Interviewer: The starting design is a 78-residue minibinder against a uracil-DNA glycosylase-like domain-containing protein from candidate-phyla bacteria.

The target sequence is MSKTIFFIGLSHKLDKNGKLIPAFSSETASGKILQELKNRLPESNLYFSNLVKIAPLDINSKLRYPNHEEMLSGLLEIKKEILTLKSDLIFLCGNQVSEFIKNNLSLVDYPFVKKMIKIYHPSYISVYKKHQKEDYINTICEIIREL

The starting binder is MTELERQAANAQRVQNKYAKETGPFTFEVVDESSVRFTSPAIDVVLTEGDILSLLERALFTGDDLTEEDLVRFLRARQ

Computed backbone of the complex, before any changes:
Amino acid sequence: MSKTIFFIGLSHKLDKNGKLIPAFSSETASGKILQELKNRLPESNLYFSNLVKIAPLDINSKLRYPNHEEMLSGLLEIKKEILTLKSDLIFLCGNQVSEFIKNNLSLVDYPFVKKMIKIYHPSYISVYKKHQKEDYINTICEIIREL
Amino acid sequence: MTELERQAANAQRVQNKYAKETGPFTFEVVDESSVRFTSPAIDVVLTEGDILSLLERALFTGDDLTEEDLVRFLRARQ
């Protein structure tokens, strides 16, 4: 039976041309780490999204941290995505998105979700914990396989 | 070195990279779950989650972690 796994990051960034980079794009260091999961879990359906659906910019067009209203608005879309996917497992990628989702989303309306688990954002691994990349990937694979 | 010690060291490096007019400040592990931030204006104990969130902000924005940003961050989490 195929498992559906949903990875949720915080918000989008822009490429050099001002275009939105898709959540965990394989062209990014973060996406390359999660792309390895696809190779190790060919029978699982992996889906990627961000809580905030835009790249938040300040008045100087520099990337900024999303505000609470942007997170609330994104949550409405996340709820639709969970329902559409019928996700078996949700990974909250990073402490910030995890705290927001845990405080603002109730799983009562999504009984098909078996687990919702915080993991480090892959960018944190690539910058601060490079030697632990393999262990990070293996832990995620093990969680998915034991579901 | 524990993961909390590594996170505190990373936060210290980010702050040192961009520190310009702040006096000496430190991130010091207090116990298995707590890090003390000390500066001329502020002396607070932070959770591991607080440190991780600060590092995530620095990674996301590319901006420095000033004492003012830390105060604003800490107040917003109340």
């Amino acid at each position: 039976m195929s498992k559906t796994i949903f990875f949720i990051g915080l918000s989008h960034k822009l490429d050099k041309n001002g275009k939105l980079i898709p959540a965990f794009s394989s062209e990014t260091a973060s996406g390359k780490i999660l792309q390895e999961l696809k190779n190790r879990l060919p029978e699982s359906n992996l889906y990627f999204s961000n809580l905030v659906k835009i790249a938040p910019l300040d008045i100087n067009s520099k990337l900024r941290y999303p505000n609470h209203e942007e997170m609330l608005s994104g949550l409405l879309e996340i709820k639709k995505e969970i329902l559409t996917l019928k996700s078996d497992l949700i990974f909250l990628c990073g402490n910030q998105v995890s705290e927001f989702i845990k405080n603002n989303l109730s799983l009562v309306d999504y009984p098909f979700v078996k687990k919702m688990i915080k993991i480090y954002h892959p960018s944190y691994i690539s910058v601060y914990k490079k030697h632990q990349k393999e262990d990070y990937i293996n832990t995620i694979c093990e969680i998915i396989r034991e579901l | 070195m524990t993961e909390l010690e590594r996170q505190a060291a990373n936060a210290q490096r980010v702050q040192n990279k961009y520190a310009k007019e702040t006096g000496p400040f430190t991130f010091e592990v207090v116990d298995e779950s707590s890090v003390r931030f000390t500066s001329p204006a502020i002396d607070v104990v932070l959770t591991e989650g607080d440190i991780l969130s600060l590092l995530e902000r620095a990674l996301f924005t590319g901006d420095d972690l000033t004492e003012e940003d830390l105060v604003r961050f800490l107040r917003a989490r109340q």

How does it sit?

Designer: It has no reliably predicted position on the target. All the structures and binding outcomes we discuss are computed rather than measured.

Interviewer: That design is our first parent, with no contacts to go on. What does changing Leu59 to Ala and Phe60 to Arg, in the binder's second helix, do to binding?

Designer: It weakens predicted binding, and the placement stays uncertain. Losing two large hydrophobic side chains may remove surface the binder could bury.

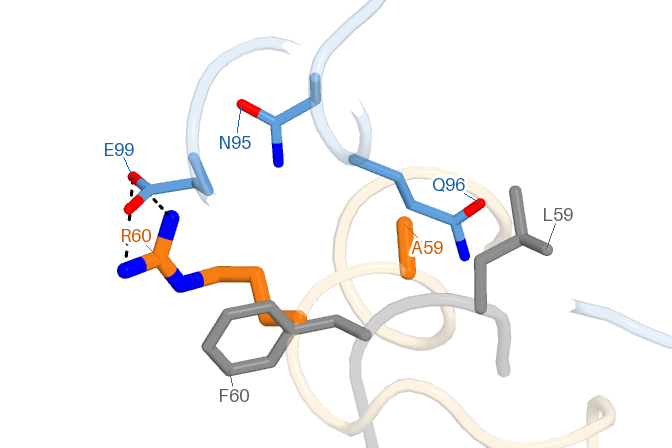
Leu59 to Ala and Phe60 to Arg, with old side chains gray, new ones orange, and target Asn95, Gln96 and Glu99 blue. Each close-up shows one of several predicted models, with close polar atoms joined by dashes; a bond that most other predictions lack is treated as absent in the text.

Interviewer: How do Arg57 to Gln and Phe60 to Arg, on the same helix, alter recognition of the target?

Designer: Predicted recognition worsens. This mutant also lacks a settled position, so no contacts explain why.

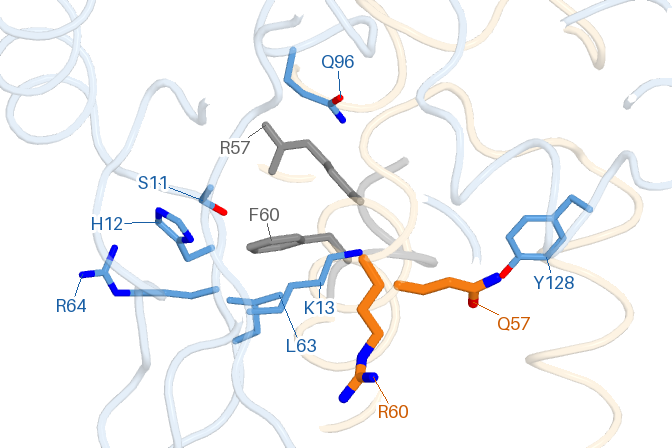
Arg57 to Gln and Phe60 to Arg, with target Lys13, Leu63 and Arg64.

Interviewer: Rate Arg6 to Glu in the first helix, together with Thr61 to Leu in the second.

Designer: Highly beneficial, by prediction, and this becomes the parent. The binder now docks, with Leu61 against the target's loop residues Leu63 and Arg64, while Glu6 makes no lasting contact. Leucine plausibly suits the hydrocarbon parts of those side chains better than polar threonine, but neither change is tested alone.

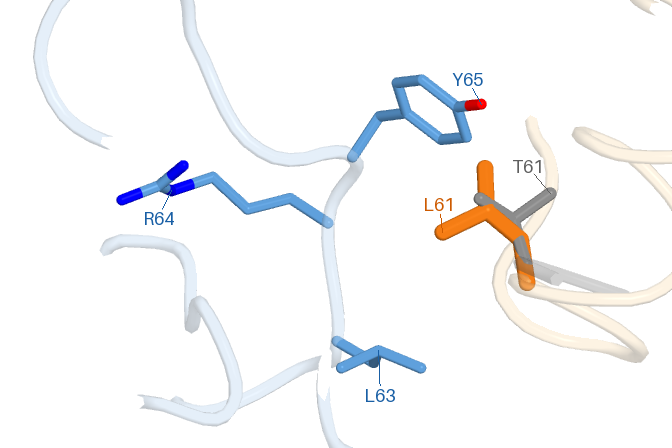
Thr61 to Leu, with target Leu63, Arg64 and Tyr65.

Interviewer: Binder Phe60 now lies against target Ser11, His12, Lys13, Leu63 and Tyr65, with a backbone hydrogen bond to Lys13. Would Phe60 to Ile give a stronger or weaker binder?

Designer: Much weaker, as modelled. Isoleucine only grazes those loops and loses the hydrogen bond, and new bonds elsewhere don't compensate. A short, branched side chain probably cannot fill the ring's space.

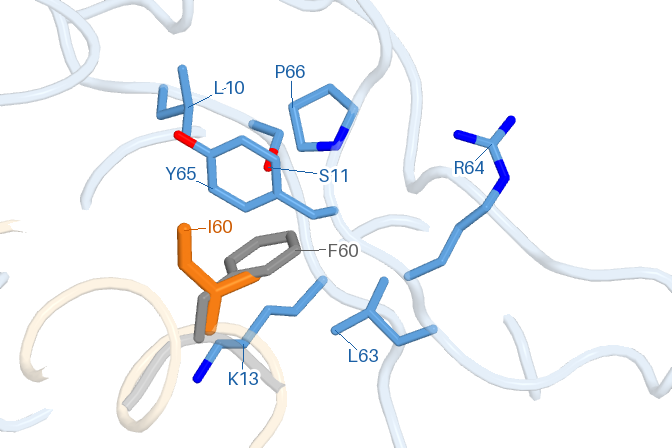
Phe60 to Ile, with target Ser11, Lys13, Leu63 and Tyr65.

Interviewer: Binder Asn10 touches target Tyr128, and Glu48 brushes target Tyr120. Glu56 rests on target Gly94 and Asn95, hydrogen-bonding to the backbone of Asn95 and Gln96. Do Asn10 to Met, Glu48 to Ile and Glu56 to His make the association less stable?

Designer: Yes, far less stable in the prediction, with no dependable placement. Losing the glutamate's bonds is a plausible cause, though the other changes may contribute.

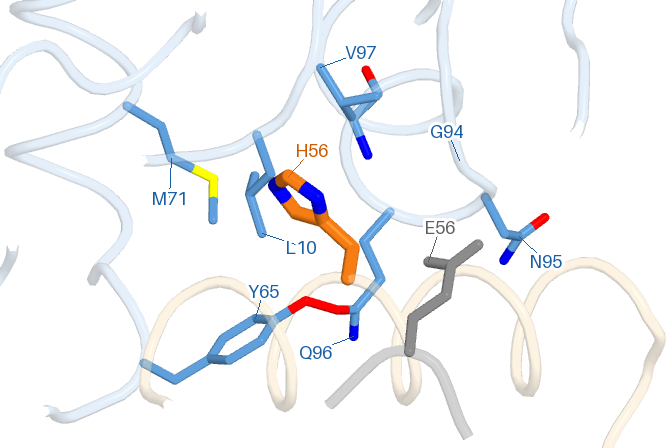
Glu56 to His, with target Gly94, Asn95 and Gln96.

Interviewer: Binder Ser53 hydrogen-bonds to target Asn95 and touches Gln96. What does Ser53 to Glu do to binding?

Designer: It strengthens predicted binding and is carried forward. Glu53 keeps the Gln96 contact but not the hydrogen bond. Elsewhere, binder Glu6 gains a salt bridge to target Lys129, and Leu55 a backbone hydrogen bond to target Tyr128. The benefit may come from the binder settling differently.

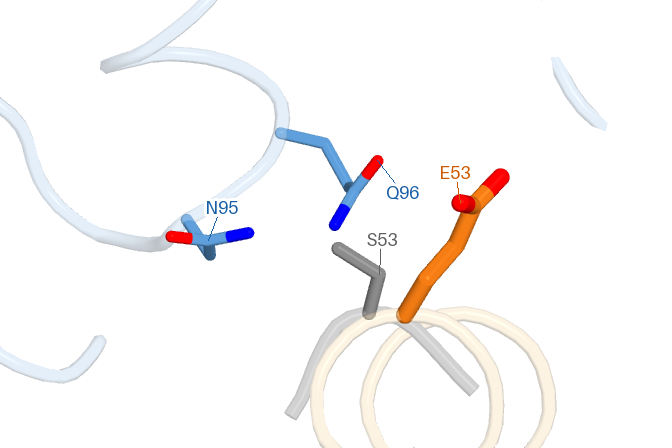
Ser53 to Glu, with target Asn95 and Gln96.

Interviewer: Binder Glu53 sits on target Gln96, and Phe60 now reaches Pro66 in the target's loops. How do Glu53 to Ser and Phe60 to Met alter recognition?

Designer: Modelled recognition worsens sharply. Ser53 regains its hydrogen bond, but Met60 touches only target Tyr65 and Pro66. The drop exceeds the earlier gain from Glu53, suggesting that flexible methionine replaces the ring poorly.

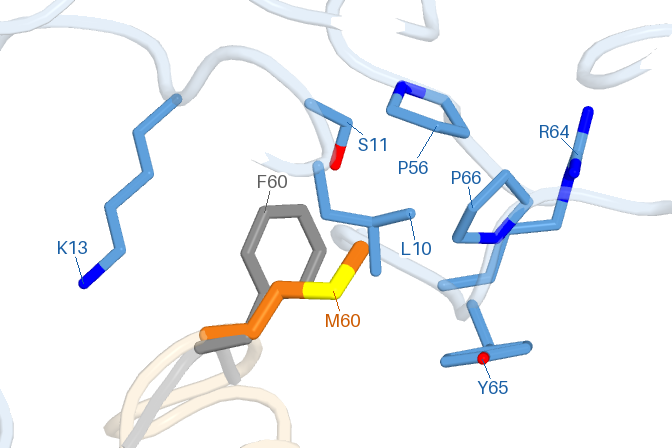
Phe60 to Met, with target Lys13, Tyr65 and Pro66.

Interviewer: Rate Gln15 to Met, at a first-helix position with no persistent target contact.

Designer: Very harmful, the prediction says. Met15 makes no lasting contact either, but binder Glu3 and Glu6 lose their salt bridges to target Lys129, while Val14 and Tyr18 meet target Val127. The helix may shift, for reasons the contacts don't reveal.

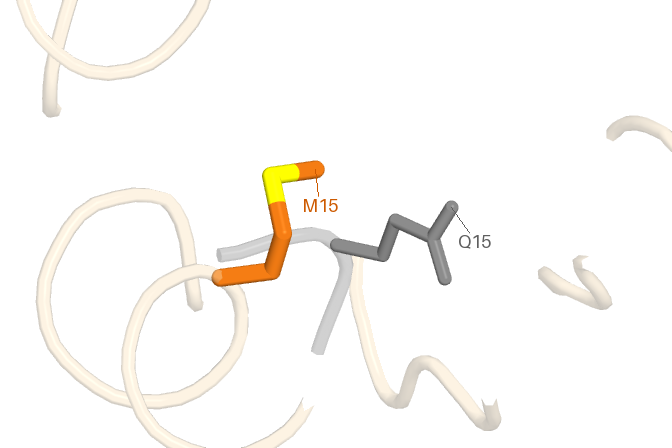
Gln15 to Met, with no target residue near enough to draw.

Interviewer: Binder Glu56 holds the target backbone at Asn95 and Gln96, and Leu61 covers target Leu63 and Arg64. Would Glu56 to Ile with Leu61 to Ala be stronger or weaker?

Designer: Far weaker by prediction, with no clear docking. Isoleucine's side chain cannot hydrogen-bond and alanine covers little surface, so either could be responsible.

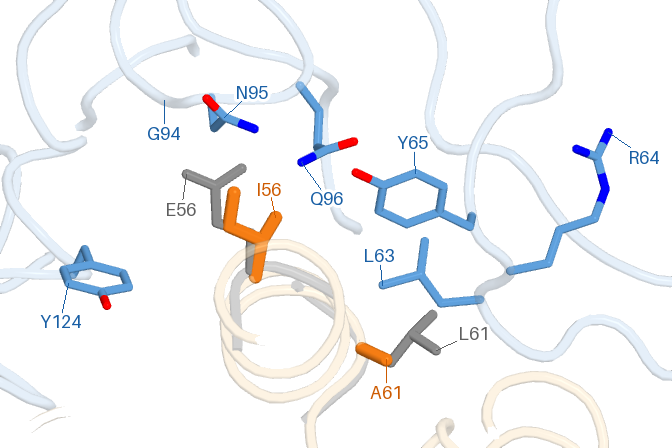
Glu56 to Ile and Leu61 to Ala, with target Leu63, Arg64, Asn95 and Gln96.

Interviewer: Does Glu56 to Trp alone, at that backbone-binding position, make the association less stable?

Designer: Yes, computed stability falls greatly. Tryptophan lies against target Tyr65 and His121 instead, and both hydrogen bonds disappear. The site seems to want a carboxylate that accepts bonds from backbone amides, something bulk cannot replace.

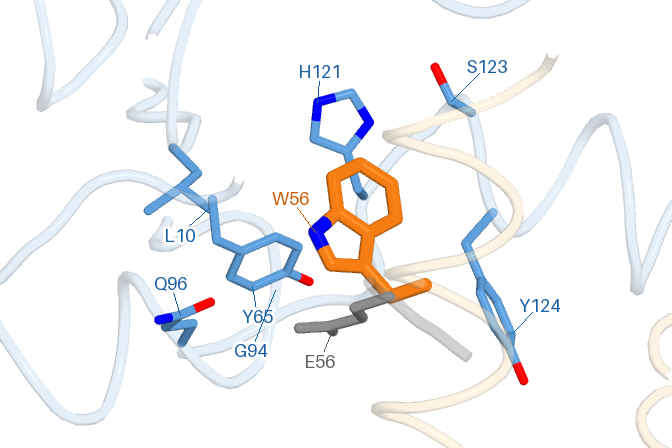
Glu56 to Trp, with target Tyr65, Gly94, Gln96 and His121.

Interviewer: Binder Leu59 nestles among target Ser123, Tyr124, Val127 and Tyr128, with a backbone hydrogen bond to Lys13. What does Leu59 to Tyr do?

Designer: It greatly weakens predicted binding. That bond and the Ser123 contact survive, but the other packing goes, as does binder Leu55's bond to target Tyr128. Tyrosine is probably too long and rigid to fit against this helix.

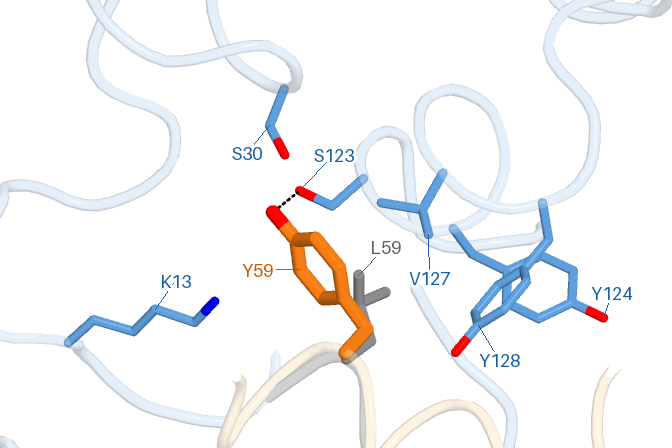
Leu59 to Tyr, with target Ser123, Tyr124, Val127 and Tyr128.

Interviewer: Binder Glu56 grips the target backbone, while Phe60 and Leu61 lie on its loops. How do Glu56 to Met, Phe60 to Arg and Leu61 to Arg alter recognition?

Designer: Predicted recognition is much worse, and the placement becomes uncertain. Besides removing the carboxylate, this mutant probably brings unwelcome positive charge near target Lys13 and Arg64.

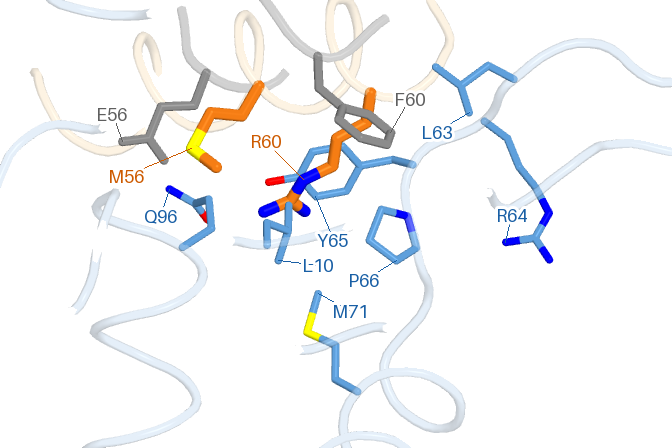
Glu56 to Met and Phe60 to Arg, with target Leu63, Arg64, Tyr65 and Gln96.

Interviewer: Binder Leu55 contacts target Tyr124 and Tyr128, and Asp64, in a binder loop, touches target Lys62. Rate Leu55 to Tyr with Asp64 to Met.

Designer: Very harmful, most likely, and no reliable complex is predicted. Crowding the target's tyrosines or losing an acid beside its lysine could each matter.

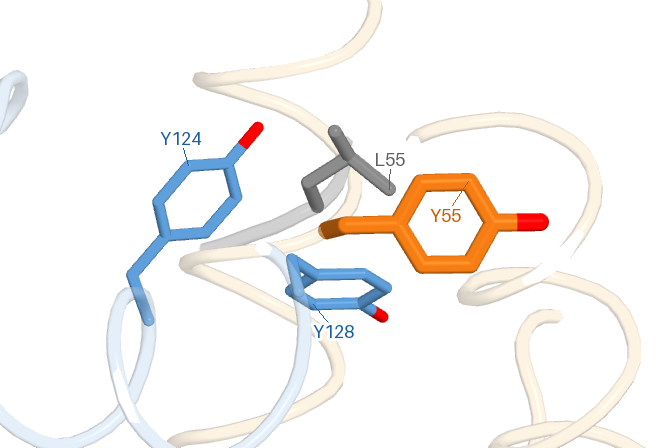
Leu55 to Tyr, with target Tyr124 and Tyr128.

Interviewer: Binder Ala9 and Ser33 have no regular target contact, and Gly49 just skims target Asn95. Would Ala9 to Glu, Ser33 to Asn and Gly49 to Ser be stronger or weaker?

Designer: Stronger, as predicted, and all three pass into the new parent. Ser49 hydrogen-bonds to target Asn95 and Glu99, and binder Gln7 gains a bond to target Tyr120. Glu9 and Asn33 make no lasting contact. The added hydroxyl is an appealing explanation, but no mutant isolates it.

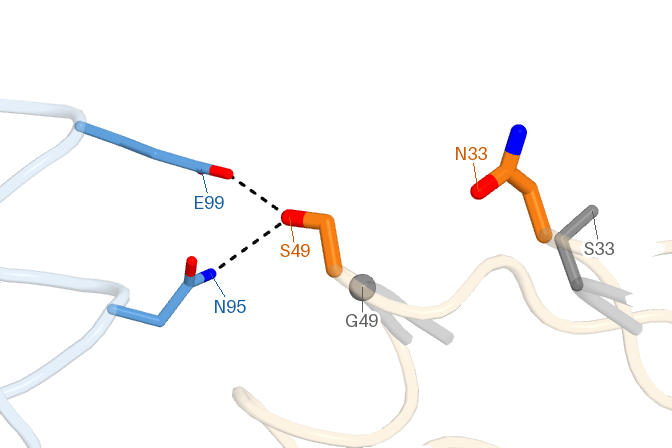
Gly49 to Ser and Ser33 to Asn, with target Asn95 and Glu99.

Interviewer: Binder Leu52 rests on target Asn95 and Tyr124, and Leu61 on target Leu63 and Arg64. Do Leu52 to Gln and Leu61 to Trp destabilise the association?

Designer: Yes, severely in the model, which no longer places the binder with confidence. Glutamine may be too polar, tryptophan too large, or both.

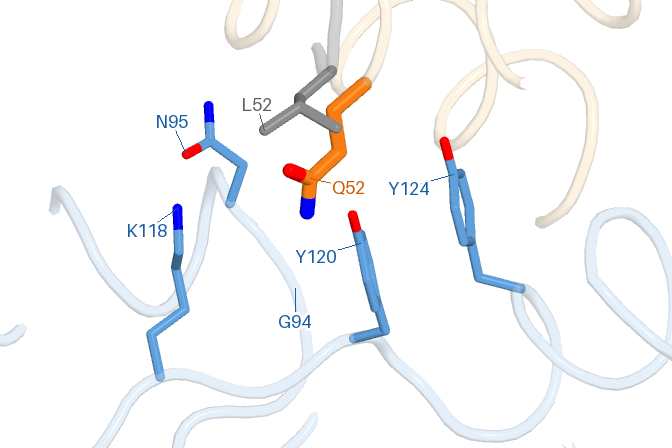
Leu52 to Gln, with target Asn95, Tyr120 and Tyr124.

Interviewer: What does Leu61 to Met alone do, at that same contact with target Leu63 and Arg64?

Designer: Nothing notable; predicted binding holds steady, and the parent keeps leucine. Met61 touches only Arg64, while binder Asp64 gains a hydrogen bond to the backbone of target Leu63. A hydrophobic side chain of similar size seems acceptable.

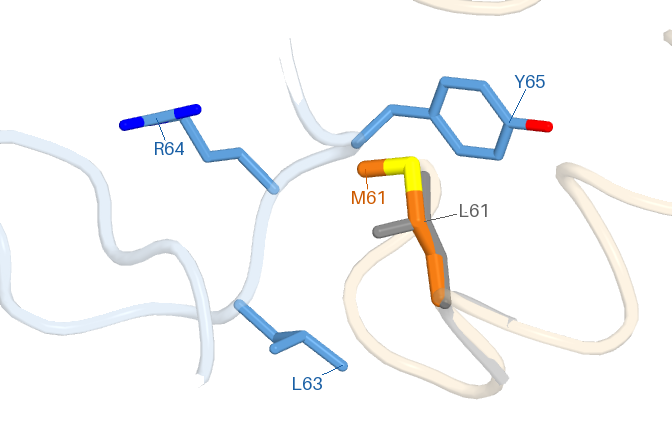
Leu61 to Met, with target Leu63, Arg64 and Tyr65.

Interviewer: Binder Leu55 and Leu59 lie along the target's Tyr124 helix, and Leu61 on its Leu63 loop. How do Leu55 to Lys, Leu59 to Val and Leu61 to Lys alter recognition?

Designer: Computed recognition worsens greatly, leaving no settled position. Two charges and a shorter side chain probably spoil the hydrophobic packing, though their shares are unknown.

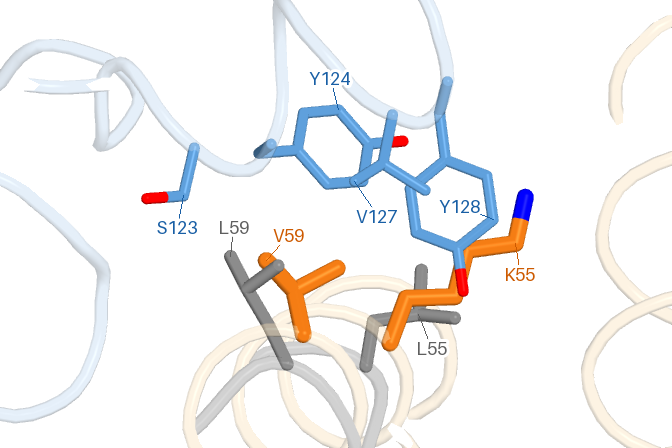
Leu55 to Lys and Leu59 to Val, with target Ser123, Tyr124, Val127 and Tyr128.

Interviewer: Which design is best overall?

Designer: The one combining Arg6 to Glu, Ala9 to Glu, Ser33 to Asn, Gly49 to Ser, Ser53 to Glu and Thr61 to Leu. It is predicted to bind far better than the start, with a confidently modelled interface.

Its sequence is MTELEEQAENAQRVQNKYAKETGPFTFEVVDENSVRFTSPAIDVVLTESDILELLERALFLGDDLTEEDLVRFLRARQ

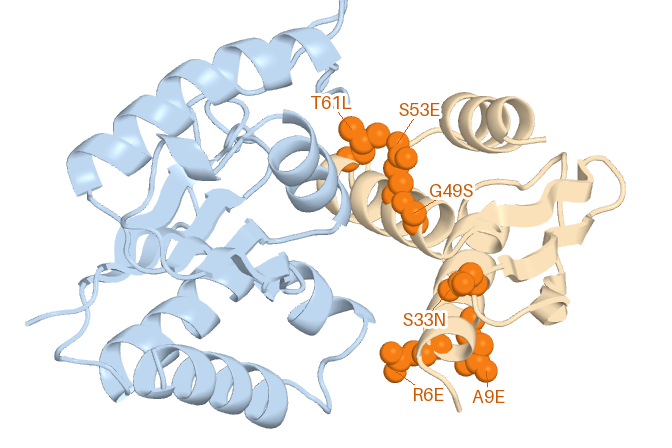
The final complex, with the target pale blue, the binder pale orange and side chains that differ from the start as orange spheres.

Interviewer: What does this target want from a binder?

Designer: The predictions favor an interface carried by the binder's second helix. The clearest preferences are Phe60's ring among the target's Lys13 and Tyr65 loops, Glu56's carboxylate on the backbone of target Asn95 and Gln96, and Leu59 against the target's Tyr124 helix. Binder position 61 suits leucine or methionine. Leu52 and Leu55 look worth keeping, though they change only alongside other residues.

Around that core, the favored design has polar contacts: Ser49 to target Asn95 and Glu99, Glu53 beside target Gln96, and Glu3 and Glu6 paired with target Lys129. The predictions argue against putting charges in the hydrophobic core, trading Phe60's ring for an aliphatic chain, replacing Glu56's acid or enlarging Leu59 to tyrosine. They also favor keeping binder Gln15, since a position without target contacts is not necessarily free to change.